Biochemist: Here are the starting design and its target, a tRNA-splicing endonuclease from Thermoprotei.

Target: MKNKEEKIKALIIGARAVIFDKKAASYLFSRGFYGKPFGVRKPKPSEELTTPLELSLLEALYLCEKGVLELIKNNKTMTCEELLTYACMLSPLFKEHYIVYKDLREKGYIVRSGMKFGADFAVYEKGPGYEHAPYLVTVMKLTDNIDPIEIVSAGRVSHSVRKRLIIALVDPTNHTIRYIMFKWVKM

Starting minibinder: DIEDIIEVALELAKLFGNYDAEIEYDEEDKILFIELQVENESMDEEEFEEAIIKFAVKLDQKPKEINGDIDPTITIEDPDGDVLEVEIFDPS

In silico complex, binder last:
Amino acid sequence: MKNKEEKIKALIIGARAVIFDKKAASYLFSRGFYGKPFGVRKPKPSEELTTPLELSLLEALYLCEKGVLELIKNNKTMTCEELLTYACMLSPLFKEHYIVYKDLREKGYIVRSGMKFGADFAVYEKGPGYEHAPYLVTVMKLTDNIDPIEIVSAGRVSHSVRKRLIIALVDPTNHTIRYIMFKWVKM
Amino acid sequence: DIEDIIEVALELAKLFGNYDAEIEYDEEDKILFIELQVENESMDEEEFEEAIIKFAVKLDQKPKEINGDIDPTITIEDPDGDVLEVEIFDPS
């Protein structure tokens, strides 16, 4: 009996996934800036984490589909498909956000929460602390007609001071994405 | 077919009300430059932002229906002189 490749255990708690294994947490954070260590304001990828790592459900689903995580909720194993269903019940646009999240991760970008900036994602080529500024990405569902109320509700915030805003338009029927960048060149 | 894209862009520009437009096509690079100077003083900031997004999204769809290789580059100047550039982002 042997385990050549063991999956990292992540506990699904509410709208989060938590990794308590500090070696696993350090590995994920150093390799892709996955998650946020509890109680650490500016964690560095070169340092071992000493607290649990908190993942978004987007991060948890992505790492689950990559074969990295074993998901556990209420002491039972949860499949990646079950996590998707669960997350969609918590957030109406979760699937569209995941389609964009996965696309950018697969293309080698670091994808973190953009909530501080009024966006869905803050997207980096190398990661926070290594770059002057992220791309700010807001996800929109390409439905019947783009409704101005939906645009405002999707978190496009005119008060955010940013040089590069990207709107990611997701076609829910074929899962294609169009990226449109808005750059303030004179203010 | 470039004329069809230009006609669509001018139709969509009506979202802004009063405007001046300059349109140039770089056939070698297949880039359509659209410069709009919006003069509609009755449009508030939220209405302007909505019009910008609708314009960009619908114009992005049109090159693919008519000619899939033309990339629009749009410059919009609002009445206050602030300039916004809109372009296709291609993550690679």
């Amino acid at each position: 009996m042997k385990n050549k490749e063991e999956k990292i255990k992540a506990l699904i708690i509410g709208a989060r996934a938590v990794i308590f294994d500090k070696k696993a947490a350090s590995y994920l954070f150093s390799r892709g800036f996955y998650g946020k260590p509890f109680g650490v304001r500016k964690p560095k990828p070169s340092e071992e984490l000493t607290t649990p790592l908190e993942l978004s459900l987007l991060e948890a689903l992505y790492l689950c589909e990559k074969g990295v995580l074993e998901l556990i909720k209420n002491n039972k194993t949860m499949t990646c498909e079950e996590l998707l269903t669960y997350a969609c019940m918590l957030s109406p646009l979760f699937k569209e956000h995941y389609i964009v999240y996965k696309d950018l991760r697969e293309k080698g970008y670091i994808v973190r929460s953009g909530m501080k900036f009024g966006a869905d994602f803050a997207v980096y080529e190398k990661g926070p602390g290594y770059e002057h500024a992220p791309y700010l990405v807001t996800v929109m569902k390409l439905t019947d007609n783009i409704d101005p109320i939906e645009i405002v509700s999707a978190g496009r915030v005119s008060h955010s001071v940013r040089k590069r805003l990207i709107i990611a338009l997701v076609d829910p029927t074929n899962h294609t994405i169009r990226y449109i960048m808005f750059k303030w060149v004179k203010m | 077919d470039i004329e069809d894209i230009i006609e669509v862009a001018l139709e969509l520009a009506k979202l802004f009300g009063n405007y001046d437009a300059e349109i140039e096509y770089d056939e070698e690079d297949k880039i359509l430059f659209i410069e709009l100077q919006v003069e509609n003083e009755s449009m508030d900031e939220e209405e302007f932002e909505e019009a910008i997004i609708k314009f960009a999204v619908k114009l992005d769809q049109k090159p693919k229906e008519i000619n899939g290789d033309i990339d629009p580059t749009i410059t919009i100047e609002d009445p206050d002189g602030d300039v916004l550039e809109v372009e296709i982002f291609d993550p690679s």

How does the binder sit?

Structural biologist: Its fourth strand pairs with the target strand running from Y179 to K186, while its second helix covers a hydrophobic patch including target I146, I151 and F182. All structures and binding outcomes here are computed, not measured. The binder has 92 residues, so any number above that belongs to the target.

Biochemist: If E49K+K54R were built, would it bind better than the starting design?

Structural biologist: Probably not; it is predicted to fall short. E49 forms a salt bridge with target R156, while K54 only grazes I146 and P148. Lysine at 49 may repel that arginine, but the mutant cannot be placed reliably, so this is an inference. The starting design stays.

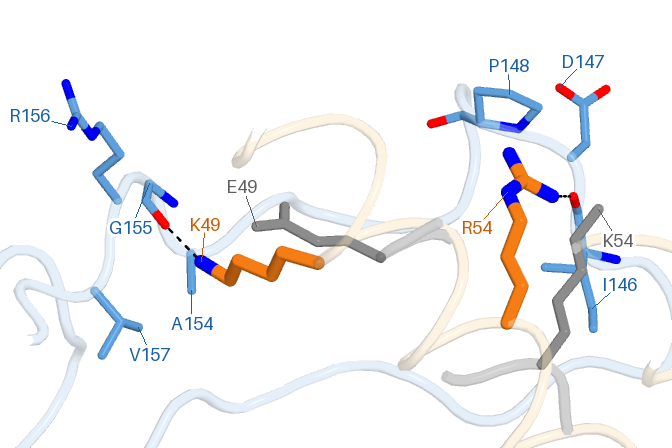
E49K+K54R near target I146, P148 and R156, with old side chains gray, new ones orange and target residues blue. Here and below, any dashes link polar atoms that lie close in one sampled model; the description keeps to bonds found in a majority of the models.

Biochemist: Does D82K+L84M+P91S disrupt association with the target?

Structural biologist: No, it is predicted to promote association, and becomes the best design so far. K82 adds contact with W184, and M84 stays against F182 and W184. S91 makes backbone hydrogen bonds with I177 and K107. Unlike proline, serine has a backbone NH to donate, which may extend the strand pairing, though no single mutation can take the credit.

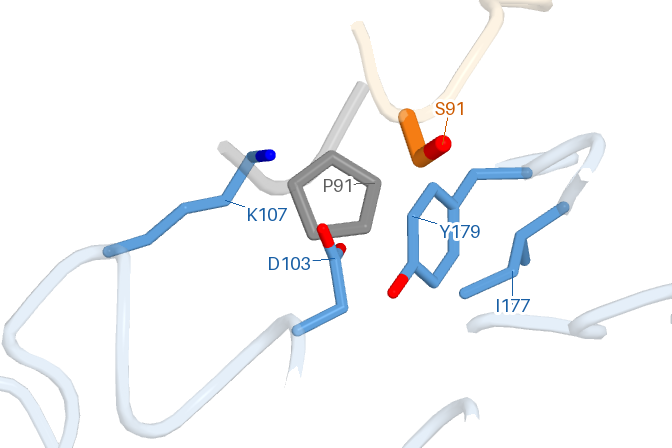
P91S near target K107, I177 and Y179, with the old binder laid onto the new pose.

Biochemist: Would adding F89W improve our hit?

Structural biologist: Yes, a predicted improvement, and it is kept. Both residues pair with the backbone of Y179 and lie against that tyrosine, but tryptophan also reaches M181. Its larger ring probably covers more of this nonpolar surface.

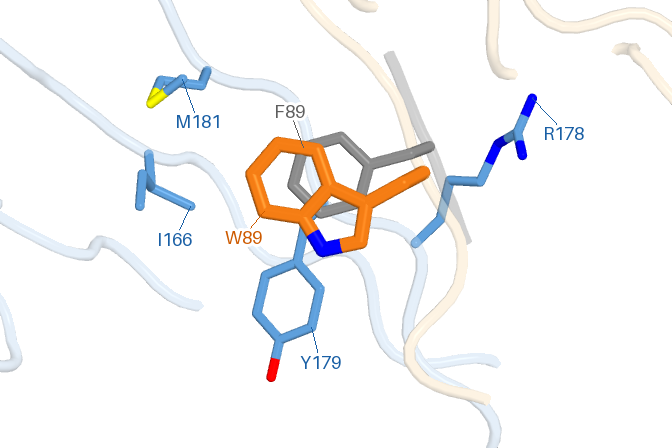
F89W beside target Y179 and M181.

Biochemist: What about E46H+D71L+D90H: tighter, looser or the same?

Structural biologist: Looser in the prediction, so it is dropped. D71 and D90 both form salt bridges with target R178. L71 loses steady contact, H90 merely rests against the arginine, and H46 gives up a faint touch on R156 and H159. Removing both acids around R178 plausibly outweighs the new hydrogen bonds from S91.

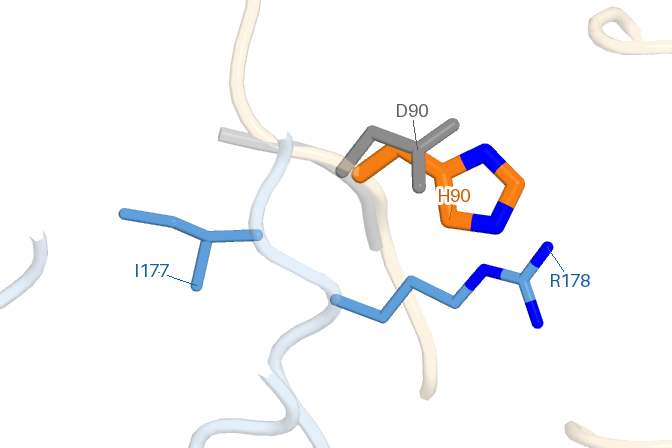
D90H beside target I177 and R178.

Biochemist: Would E49Q+I53L beat the best design so far?

Structural biologist: Probably not; weaker binding is expected. Q49 keeps contact with W184 but loses the glutamate's hydrogen bonds to H159. L53 retains I151 and F182 but loses A154. Either loss could matter, and neither mutation is retained.

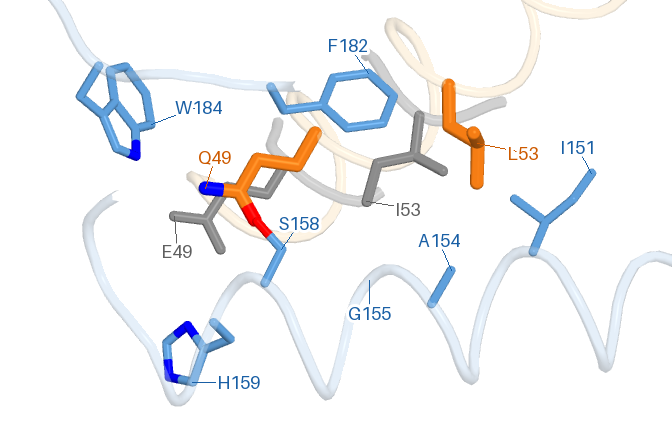
E49Q+I53L near target I151, A154, H159, F182 and W184.

Biochemist: Does D60E+K64Y disturb the association?

Structural biologist: No, modelled association improves, and both carry forward. The immediate contacts don't explain why: E60 bridges to R178 and touches I180 just as aspartate does, and neither residue at 64 has a steady partner. Elsewhere, E49 gains a hydrogen bond to W184 and Q61 one to L142, so a small repositioning may contribute.

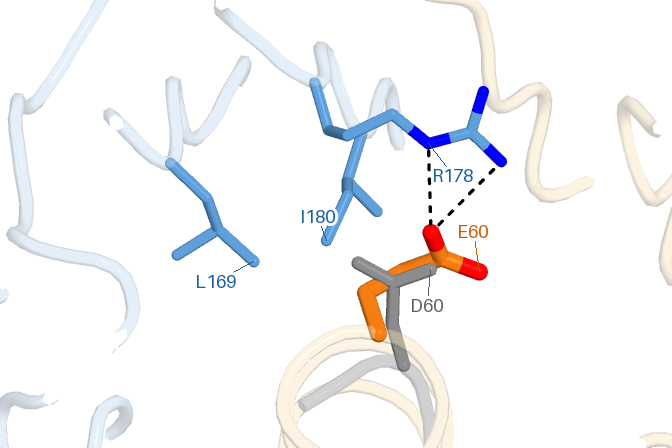
D60E near target L169, R178 and I180.

Biochemist: Would switching to V83E+E85D give us a better hit?

Structural biologist: No, a large predicted setback. V83 lies against V185 and K186 and pairs with both backbones; E83 keeps only the backbone link to V185. D85 preserves the glutamate's contacts with K183 and V185. That points toward position 83, where valine's preference for strands may support the pairing.

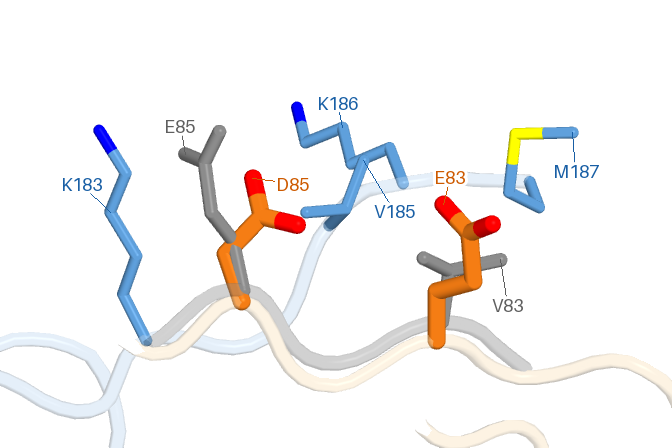
V83E+E85D beside target K183, V185 and K186.

Biochemist: Your verdict on E49Q+V83I?

Structural biologist: About the same computed binding, so the best design so far stands. I83 retains all of valine's contacts, consistent with both being beta-branched and suited to strands. Q49 loses a salt bridge to R162 and the hydrogen bond to W184; those are either dispensable or offset by other changes.

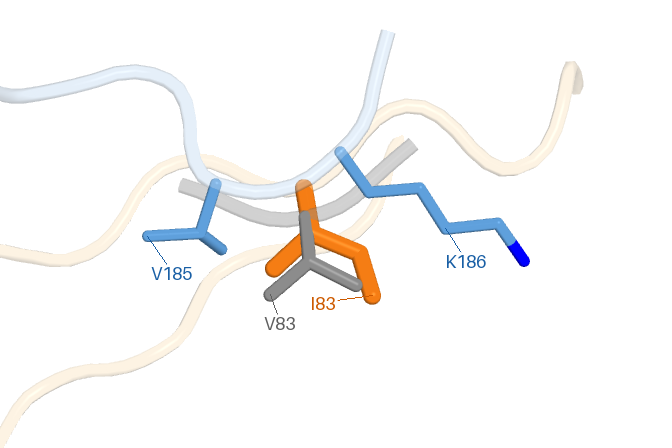
V83I against target V185 and K186.

Biochemist: If we made V86I+W89F, would it come out ahead?

Structural biologist: Probably not; it is predicted to bind less well. I86 touches F182 as valine does, but F89 loses M181. That agrees with the earlier gain from tryptophan, although a cost from isoleucine cannot be excluded.

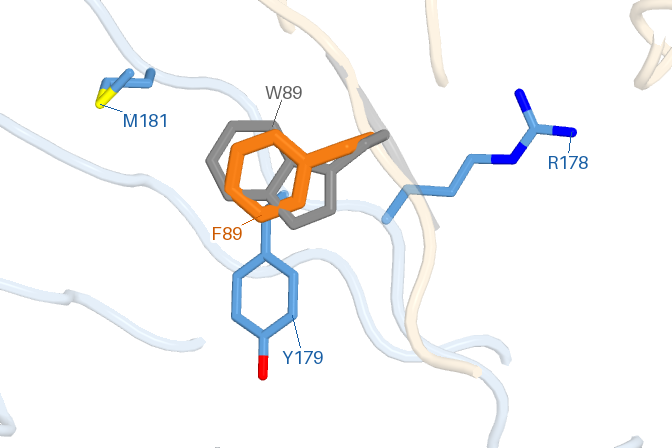
W89F beside target Y179 and M181.

Biochemist: Does V83M+V86D disrupt association?

Structural biologist: Yes, severely, according to the prediction. The original valines contact V185 and K186 from position 83, and F182 from position 86. No trustworthy pose emerges for the mutant, but burying aspartate against phenylalanine is likely costly, and both mutations remove beta branching from the pairing strand.

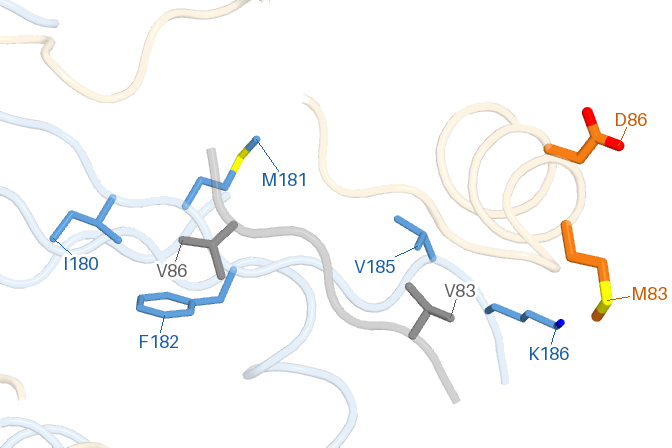
V83M+V86D laid onto the earlier design's pose, near target F182, V185 and K186.

Biochemist: Would K82V+V83Y be an upgrade?

Structural biologist: No, a major setback in modelled binding. K82 lies along W184 and M187, whereas V82 only skims V185 and M187. Y83, like glutamate there, keeps just the backbone link to V185. This end of the strand seems to need both reach at 82 and a compact fit at 83.

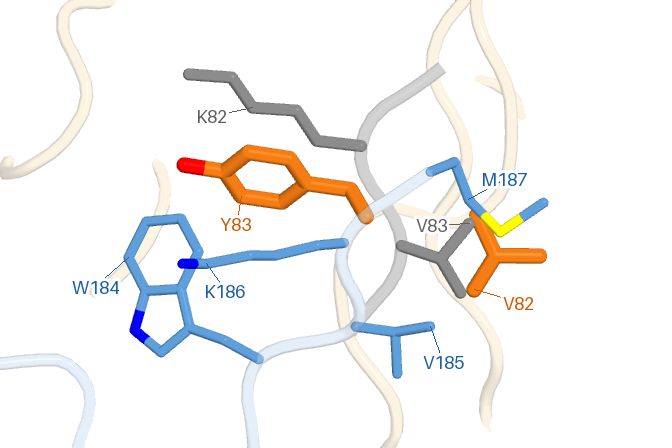
K82V+V83Y near target W184, V185, K186 and M187.

Biochemist: Is E85D+E87T+D90S tighter, looser or unchanged?

Structural biologist: Tighter, as computed, making it the best design so far. D85 and T87 preserve the backbone pairing with K183 and M181, while S90 turns a simple contact with R178 into a hydrogen bond. Threonine may also favor the strand, though the contributions aren't separable. D85's presence here further implicates V83E in that earlier setback.

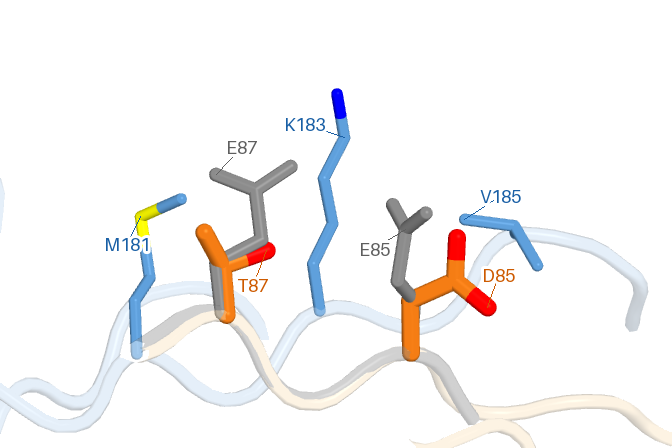
E85D+E87T beside target M181, K183 and V185.

Biochemist: Once built, would E45D+E46Q+E60H outdo that design?

Structural biologist: Probably not; it is expected to fall behind. Q46 loses salt bridges to R156 and R162, H60 keeps I180 but loses the bridge to R178, and D45 gives up marginal contacts. These target arginines appear to favor acidic partners on the helix.

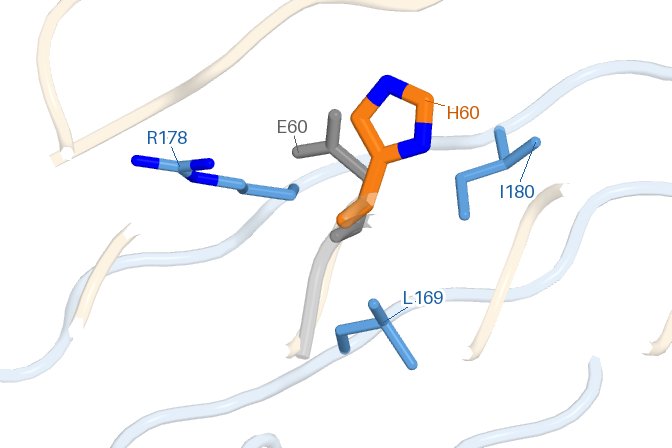
E60H near target L169, R178 and I180.

Biochemist: Does D71E+G81S interfere with association?

Structural biologist: Yes, predicted association suffers greatly. E71 keeps the charge but loses aspartate's salt bridge to R178, and the backbone of neighboring I70 lets go of that arginine too. S81 trades a glancing contact with K186 for one with M187. Side-chain length at 71 or glycine's flexibility at 81 could be responsible.

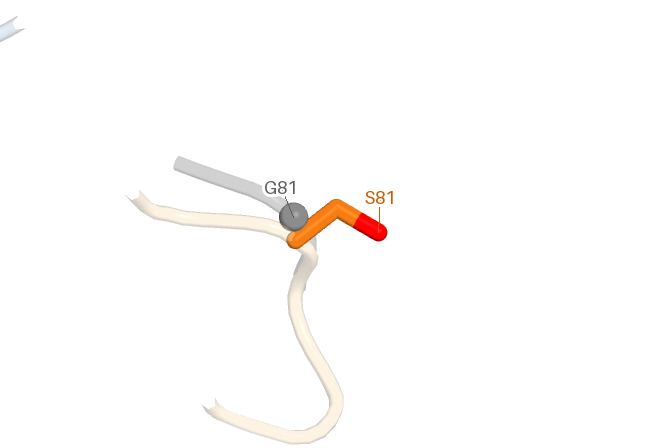
G81S, with no target residue close enough to be drawn.

Biochemist: Would moving to I53V+V83E improve the hit?

Structural biologist: No, the prediction is a step backward. The smaller V53 keeps V152 and F182 but exchanges L165 for P148. E83 again loses the pairing with K186 and valine's packing, so the cost of V53 alone is unclear.

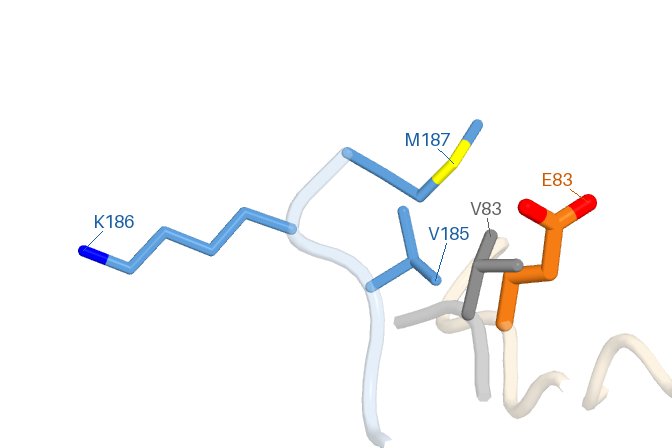
V83E beside target V185, K186 and M187.

Biochemist: And the verdict on A56L+G81R?

Structural biologist: Far looser, by prediction. A56 sits against F182, and G81 just brushes K186. Leucine may overcrowd a snug spot, or losing glycine may strain the backbone. The mutant's placement is too uncertain to tell.

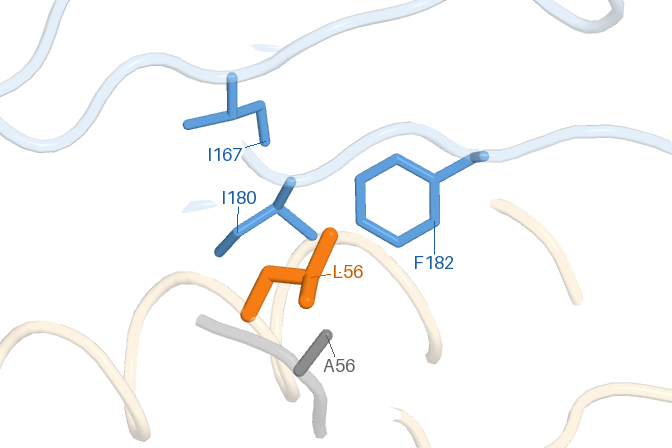
A56L laid onto the earlier design's pose, near target I167, I180 and F182.

Biochemist: Would an I53W+K58S mutant bind better than the best design so far?

Structural biologist: Most likely, yes; predicted binding improves, and both mutations are kept. W53 retains isoleucine's contacts with V152, L165 and F182 and adds G155 and R156, while V57 gains I151 and L169. Position 58 merely shifts from grazing N145 to grazing I151. Fuller coverage by tryptophan is the likelier explanation, though it isn't tested alone.

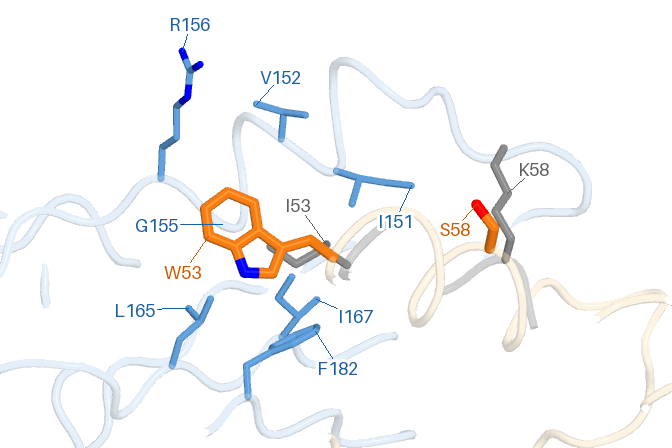
I53W+K58S near target I151, V152, G155, R156, L165 and F182.

Biochemist: Which design is best overall?

Structural biologist: That one, carrying I53W+K58S+D60E+K64Y+D82K+L84M+E85D+E87T+F89W+D90S+P91S. It is predicted to bind far better than the start, with a confidently modelled interface.

Final design: DIEDIIEVALELAKLFGNYDAEIEYDEEDKILFIELQVENESMDEEEFEEAIWKFAVSLEQKPYEINGDIDPTITIEDPDGKVMDVTIWSSS

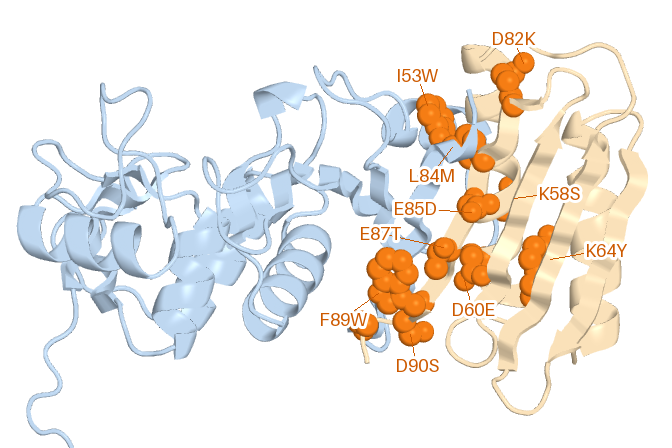
The final complex, with the target pale blue, the binder pale orange and side chains that differ from the start as orange spheres.

Biochemist: So what does this target want from a binder?

Structural biologist: The predictions favor a long paired strand, with binder positions 83, 85, 87, 89 and 91 bonding to the target backbone from K186 to I177. They prefer valine or isoleucine at 83 and tryptophan at 89, over Y179 and M181. Serine at 91 seems to suit the far end.

They also favor hydrophobic cover over F182 and its neighbors, supplied by a large aromatic at 53, a small A56, and I52, V57, M84 and V86. Around that core, acids meet target arginines: E46 and E50 at R156, and E60 and D71 at R178.

The predictions discourage removing the acids at 46, 60 and 71, reversing the charge at 49, putting glutamate or tyrosine at 83, burying a charge at 86, enlarging A56 or replacing G81. Those warnings come from combined mutations, so each is less certain than the preference for W89, the only mutation assessed alone.